The target was a ribbon-helix-helix domain-containing protein from Alphaproteobacteria.

Target sequence: MATARNKARNKRSLTIARHRTSVSLEQPFWDALTEIARDQGKSIAELVGEIDQERTERGDGTSLSAALRLYVLARMKDARKQQTS

Starting antibody Fv, numbered sequentially along each chain: VH: DVQLQESGPSLVKPSQTLSLTCSVTGDSISSGYWSWIRKFPGNRLEYMGYVDESGKAYYNPSLKSRISITRDTSKNQYYLDLNSVTTEDTATYYCANYKGGYWGQGTLVTVSA VL: DIVLTQSPATLSVTPGNSVSLSCRASQSIDDDLHWYQQKSHESPRLLIKFASTLQSGIPSRFSGSGSGTDFTLSINSVETEDFGMYFCQQINERPRTFGGGTKLEIK

The predicted pose of the binder on its target:
Amino acid sequence: MATARNKARNKRSLTIARHRTSVSLEQPFWDALTEIARDQGKSIAELVGEIDQERTERGDGTSLSAALRLYVLARMKDARKQQTS
Amino acid sequence: DVQLQESGPSLVKPSQTLSLTCSVTGDSISSGYWSWIRKFPGNRLEYMGYVDESGKAYYNPSLKSRISITRDTSKNQYYLDLNSVTTEDTATYYCANYKGGYWGQGTLVTVSA
Amino acid sequence: DIVLTQSPATLSVTPGNSVSLSCRASQSIDDDLHWYQQKSHESPRLLIKFASTLQSGIPSRFSGSGSGTDFTLSINSVETEDFGMYFCQQINERPRTFGGGTKLEIK
Repeated sequence: MATARNKARNKRSLTIARHRTSVSLEQPFWDALTEIARDQGKSIAELVGEIDQERTERGDGTSLSAALRLYVLARMKDARKQQTS
Repeated sequence: DVQLQESGPSLVKPSQTLSLTCSVTGDSISSGYWSWIRKFPGNRLEYMGYVDESGKAYYNPSLKSRISITRDTSKNQYYLDLNSVTTEDTATYYCANYKGGYWGQGTLVTVSA
Repeated sequence: DIVLTQSPATLSVTPGNSVSLSCRASQSIDDDLHWYQQKSHESPRLLIKFASTLQSGIPSRFSGSGSGTDFTLSINSVETEDFGMYFCQQINERPRTFGGGTKLEIK
């Protein structure tokens, strides 16, 4: 059961495409993004920047925060499938 | 064991395009991220850009529209094209994986009339 | 772009002694810093990733510390094969940038 603190959004300022951008996510999403970034050998700002660039180029209207949550979800589904095979 | 090796011309004339190939063995380039880095005379290193798992490239803005990084997964190779070179592009060019654990031996490219 | 300033530019040491090399960032980069060694006519060799994590295959006499803007590479009991150039690299934001290097040479 997640505590109320785990549902709190944490704001981080990141430089994306040479702009300072504020992103608010629940801490478990920041934790997952940090782990994913480390596994890929990149910083969290680099990962967020890649996700934002891909999101903008798709042009589907998804907010950056939503794209980040969806990215984490997709990575967790892939990790679960690899463990069950 | 992962190995990277640069190939291409060692001499390029000003205004021409510098084209290099990185051949990768021991891992698939469709898995992971792959970079180009150069070292100028005087020990200054510059991160030029990289290509991600989907083949999308990301470039150092200092190179603006002069740079292109592409790949051919069937050959397990990725490429650097640098347009409109000047003598200031004389450097040793390295291919490397994004994590930085594997580097090619480097190839010196001299830009000279 | 994030500027990394390495000091000193040259460090002379007698083998067996310990040294510390400094890298300072122009803004906070958390722990998003790598250290590389480059000997003459060789490619860079990754030593430390994410400020303090020793790369596989690197001797334990190498260690890294710091976060934010101030980072240190330490070499305990320098060996003759350790002489060469050392570069820090930040990976906090694109473009990734390198410091100007510290030359470690025999005293």

All structures and binding effects described here were computed, and would need confirming by experiment.

The first candidate carried light-chain I91N, which greatly diminished predicted affinity relative to the starting design. In CDR-L3, I91 had rested against K42 in a target loop while its backbone hydrogen-bonded to target S43. With asparagine, no reliable binding pose emerged, suggesting that a polar amide was a poor substitute for hydrocarbon beside the long lysine side chain.

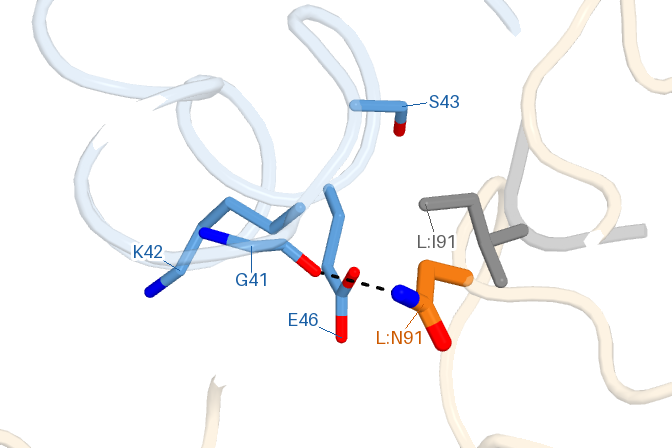
Light-chain I91N near target G41, K42, S43 and E46, with the old side chain in gray, the new one in orange and target residues in blue. These views use one predicted model apiece and draw its polar contacts as dashes; the description keeps to bonds found in a majority of the models.

Light-chain I91S was predicted to make binding much weaker. Again, the candidate could not be placed on the target with confidence. Serine is small and polar, and probably could not supply the surface that isoleucine had offered to target K42. The starting design remained the baseline.

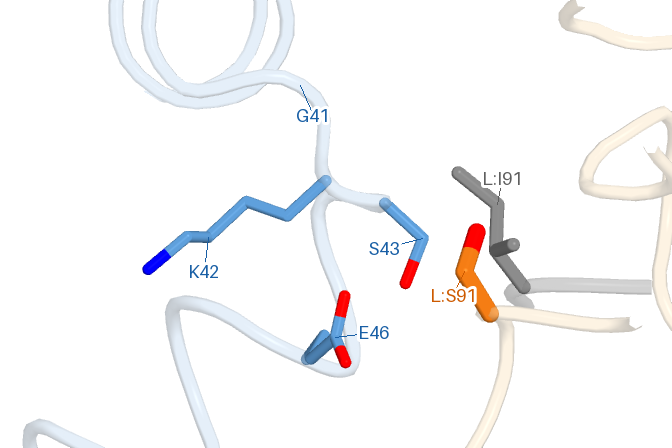
Light-chain I91S beside target G41, K42, S43 and E46.

Light-chain F50L, in CDR-L2, appeared to leave predicted affinity about the same. F50 had lain against target R38 and G41, whereas leucine made no lasting contact. The light-chain D31 salt bridge to target R38 was among other losses, but light-chain R94 gained contacts with target G49 and E50, and heavy-chain Y33 traded its hydrogen bond to target E50 for one to Q40. These changes may have offset one another, and the mutation was not kept.

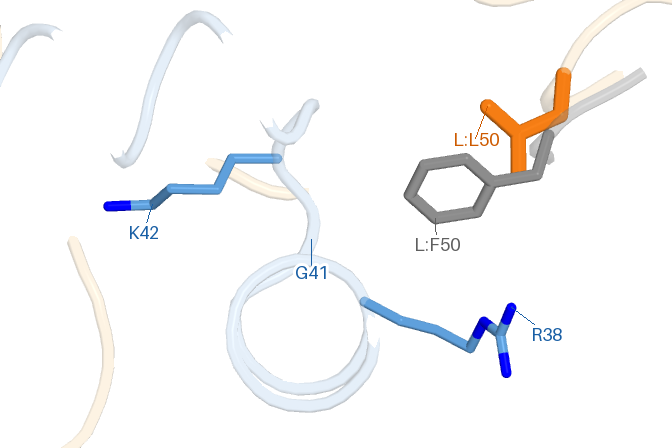
Light-chain F50L with target R38, G41 and K42.

With light-chain F50Y, predicted affinity improved over the baseline. Tyrosine preserved the ring contact with target R38 and, in place of the contact with G41, formed a hydrogen bond to the backbone of target K42. The added hydroxyl probably let one side chain both cover the end of a helix and anchor the adjoining loop. This candidate became the baseline.

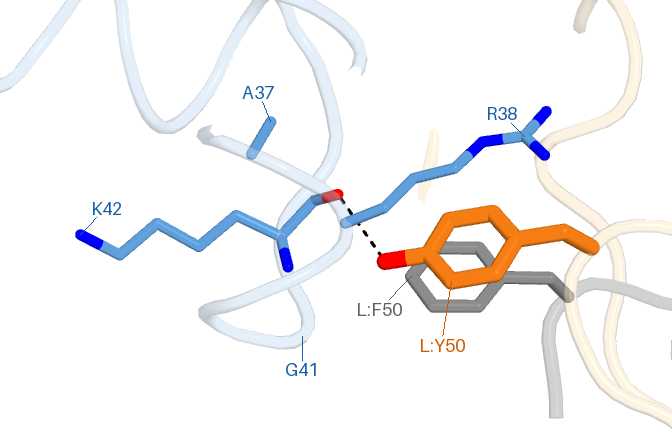
Light-chain F50Y with target A37, R38, G41 and K42.

Heavy-chain Y50R, in CDR-H2, was predicted to strengthen binding further. In the baseline, this tyrosine only grazed target E50. Arginine formed salt bridges with target E46 and E50, which lie a turn apart on a helix, and light-chain R94 also gained a salt bridge to E46. Positive charge appeared to suit this acidic patch well enough to outweigh the hydrogen bonds lost between heavy-chain Y33 and target E50 and between light-chain E93 and target T15. The mutation was carried forward alongside light-chain F50Y.

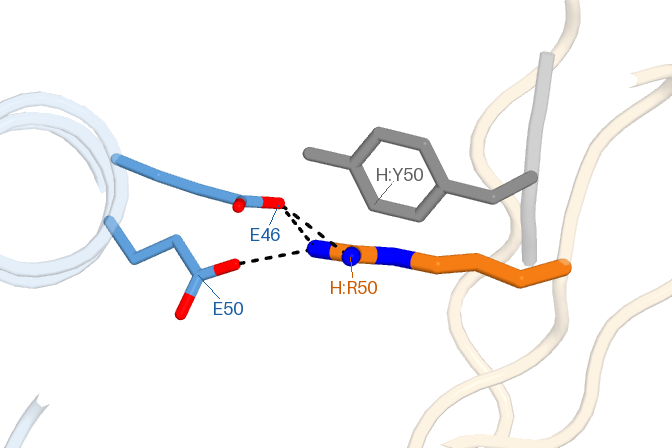
Heavy-chain Y50R facing target E46 and E50.

The next candidate combined heavy-chain R50Y and K99Y with light-chain R96L, and pointed to a large loss of predicted affinity. In the baseline, heavy-chain R50 paired with target E46 and E50, heavy-chain K99 hydrogen-bonded to the backbone of target D39, and light-chain R96 engaged target E46 and the G41 backbone. No dependable pose remained. Removing so much positive charge was a plausible cause, although the share of each mutation could not be separated.

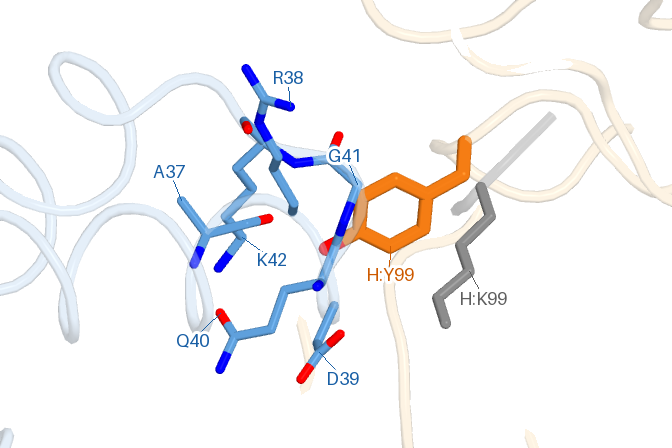
Heavy-chain K99Y, laid onto the earlier design's pose, with target residues A37 through K42.

Light-chain D30N, D31S and Y50F together left predicted affinity far below the baseline. Position 30 had no stable target contact before or after. S31 lost the salt bridge that aspartate had made with target R38, while F50 lay against target R38 and K42 without tyrosine's hydrogen bond. The pose also shifted, and light-chain R94 lost its salt bridges to target E46 and E50. The damage thus extended beyond the mutated sites and could not be assigned to any one of them.

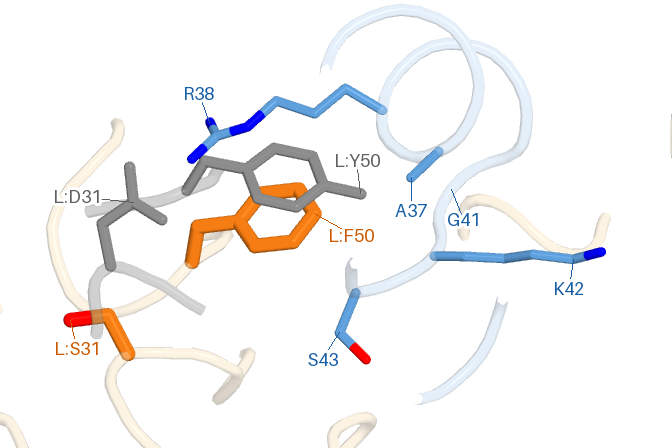
Light-chain Y50F and D31S near target A37, R38, G41, K42 and S43.

Light-chain D31W, in CDR-L1, was expected to make binding weaker. Aspartate had formed a salt bridge with target R38, but tryptophan only brushed that residue. An aromatic ring can stack against arginine, yet here the larger side chain apparently offered too little to replace the charge pair. D31 was retained.

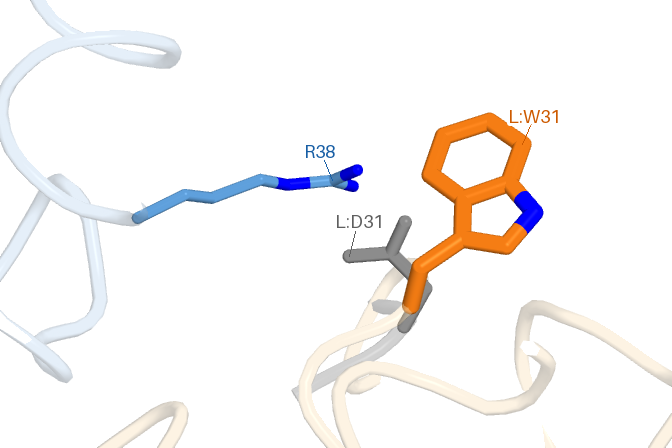
Light-chain D31W beside target R38.

Light-chain I91V signaled a steep drop in predicted affinity. Valine kept the backbone hydrogen bond to target S43 but lost the contact with target K42, which now lay close to the like charge of heavy-chain R50. Valine is hydrophobic and only one methylene smaller than isoleucine. Together with the asparagine and serine results, this suggested that the position needed isoleucine's reach and shape as well as its nonpolar character.

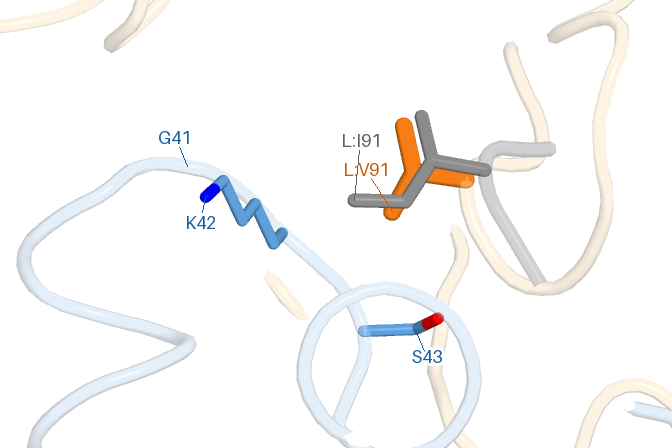
Light-chain I91V with target G41, K42 and S43.

A candidate with heavy-chain K56R and Y98R and light-chain Y50R showed sharply diminished predicted affinity. In the baseline, heavy-chain K56 hydrogen-bonded to target Q53, heavy-chain Y98 rested on target Q40, and light-chain Y50 held target R38 and the K42 backbone. The candidate had no credible pose. Replacing aromatic rings with arginines near the basic R38 and K42 may have sacrificed packing and added repulsion, but none of these mutations was tested alone.

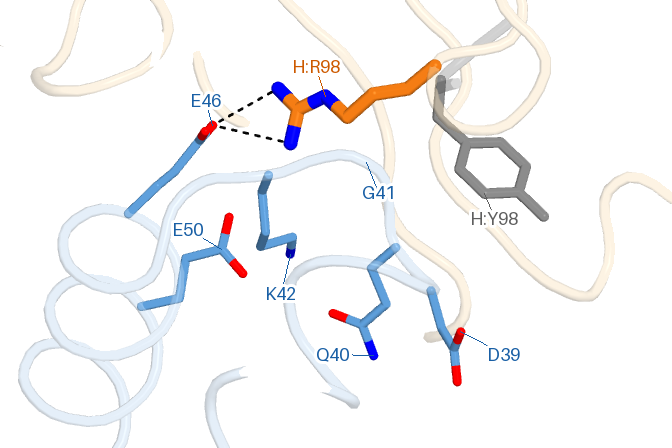
Heavy-chain Y98R with target D39, Q40, G41, K42, E46 and E50.

Light-chain Y50N was predicted to weaken binding greatly. Asparagine scarcely reached target R38 and did not reproduce the hydrogen bond to the K42 backbone. Light-chain R94 also lost its salt bridges to target E46 and E50, although heavy-chain Y58 gained a contact with E50. A polar group alone seemed insufficient, probably because tyrosine's ring was needed to carry it within reach of the loop.

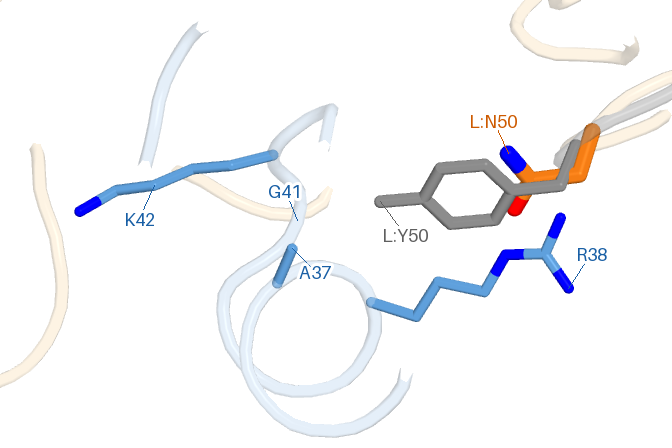
Light-chain Y50N with target A37, R38, G41 and K42.

Light-chain Y50F, this time on its own, registered as a loss of predicted affinity. Phenylalanine sat against target R38, G41 and K42 but could not hydrogen-bond to the K42 backbone. Since the two side chains differ only by a hydroxyl, this reversal supported the inference that the hydrogen bond gave tyrosine its advantage. Y50 stayed in the baseline.

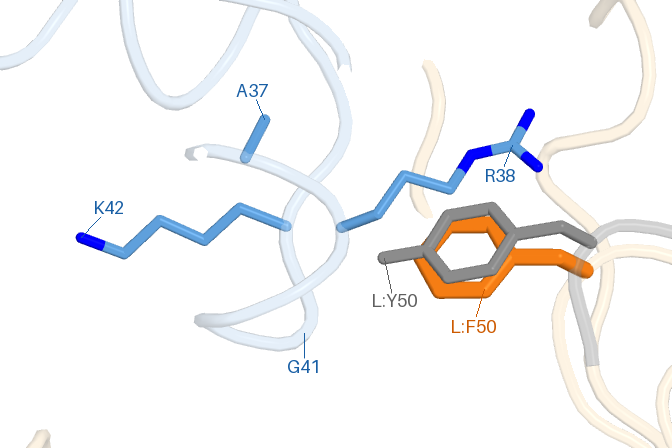
Light-chain Y50F with target A37, R38, G41 and K42.

With light-chain N92Q, in CDR-L3, predicted affinity held at about the baseline level. Both residues hydrogen-bonded to target S43 through their own backbone, which probably explained why a longer side chain mattered little. Light-chain E93 regained its hydrogen bond to target T15 without an evident benefit, and N92 was kept.

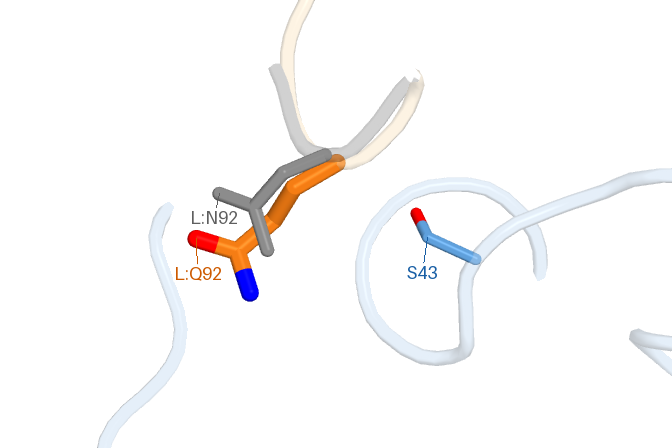
Light-chain N92Q beside target S43.

Light-chain R96W, also in CDR-L3, was predicted to make binding weaker. Arginine had linked the target's loop and helix, hydrogen-bonding to the G41 backbone and forming a salt bridge with E46. Tryptophan made only glancing contact with E46. The backbone hydrogen bonds from light-chain I91 and N92 to target S43 also disappeared, as did the salt bridge from light-chain R94 to target E50. The bulky, uncharged ring appeared to unsettle the surrounding CDR, and the baseline was unchanged.

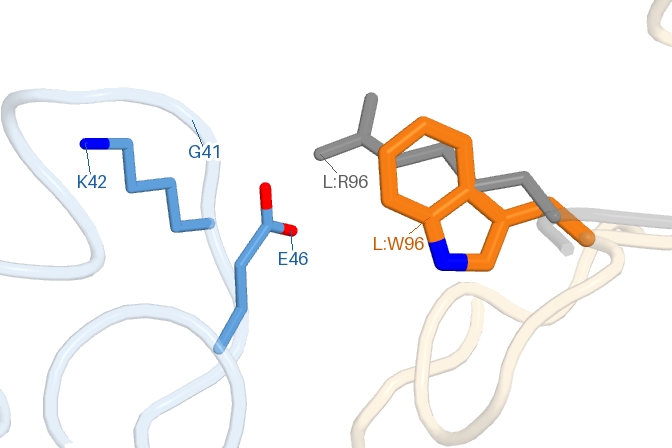
Light-chain R96W with target G41, K42 and E46.

Heavy-chain Y33E, D52S and G101A together pointed to a gain in predicted affinity. In CDR-H1, Y33 had rested against target K42 and hydrogen-bonded to the G41 backbone. Glutamate instead formed a salt bridge with K42, though at the price of approaching the like-charged target E50, and heavy-chain R50 now lay near K42. Positions 52 and 101 made no sustained target contact before or after. The new salt bridge was a plausible source of the gain, but indirect effects of D52S and G101A could not be excluded. All three mutations were kept.

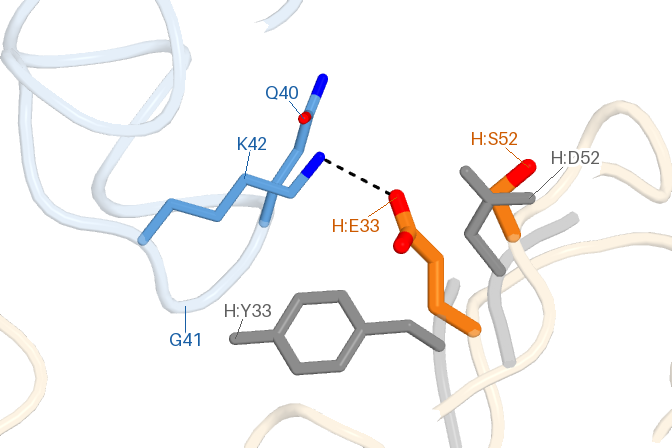
Heavy-chain Y33E and D52S with target Q40, G41 and K42.

That candidate was the best overall, combining light-chain F50Y with heavy-chain Y33E, Y50R, D52S and G101A. It was predicted to bind far better than the starting design, although confidence in its modelled interface was only moderate.

Final sequence: VH: DVQLQESGPSLVKPSQTLSLTCSVTGDSISSGEWSWIRKFPGNRLEYMGRVSESGKAYYNPSLKSRISITRDTSKNQYYLDLNSVTTEDTATYYCANYKGAYWGQGTLVTVSA VL: DIVLTQSPATLSVTPGNSVSLSCRASQSIDDDLHWYQQKSHESPRLLIKYASTLQSGIPSRFSGSGSGTDFTLSINSVETEDFGMYFCQQINERPRTFGGGTKLEIK

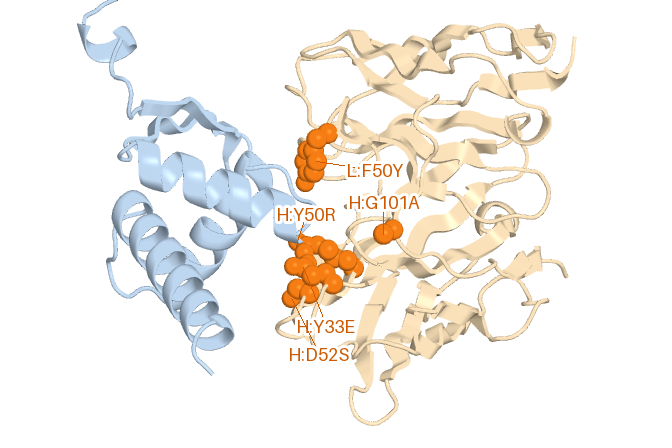
The whole final complex, with the target in pale blue, the binder in pale orange and side chains that differ from the start as orange spheres.

For this target, the predictions favored a binder that gripped the G41–S43 loop and matched the charges on the helices to either side. At the loop, they favored isoleucine at light-chain 91 against target K42, and tyrosine at light-chain 50 to cover R38 and hydrogen-bond to the K42 backbone. Light-chain 92 contributed through its backbone and accepted either asparagine or glutamine. The acidic E46 and E50 were best met by arginines at heavy-chain 50 and light-chain 96, supported by light-chain R94, while the basic R38 was suited by aspartate at light-chain 31. Glutamate at heavy-chain 33, opposite K42, was favored only as part of a group of mutations. Heavy-chain K56, Y98 and K99 also contacted the target in the final model, but were never varied individually.

The predictions argued against smaller or polar residues at light-chain 91, against giving up the tyrosine at light-chain 50, and against trading the salt bridges at light-chain 31 and 96 for tryptophan's bulk. Candidates that removed or added several positive charges at once both fared poorly, suggesting that each charge was best placed opposite a specific partner, with the packing around the target loop left intact.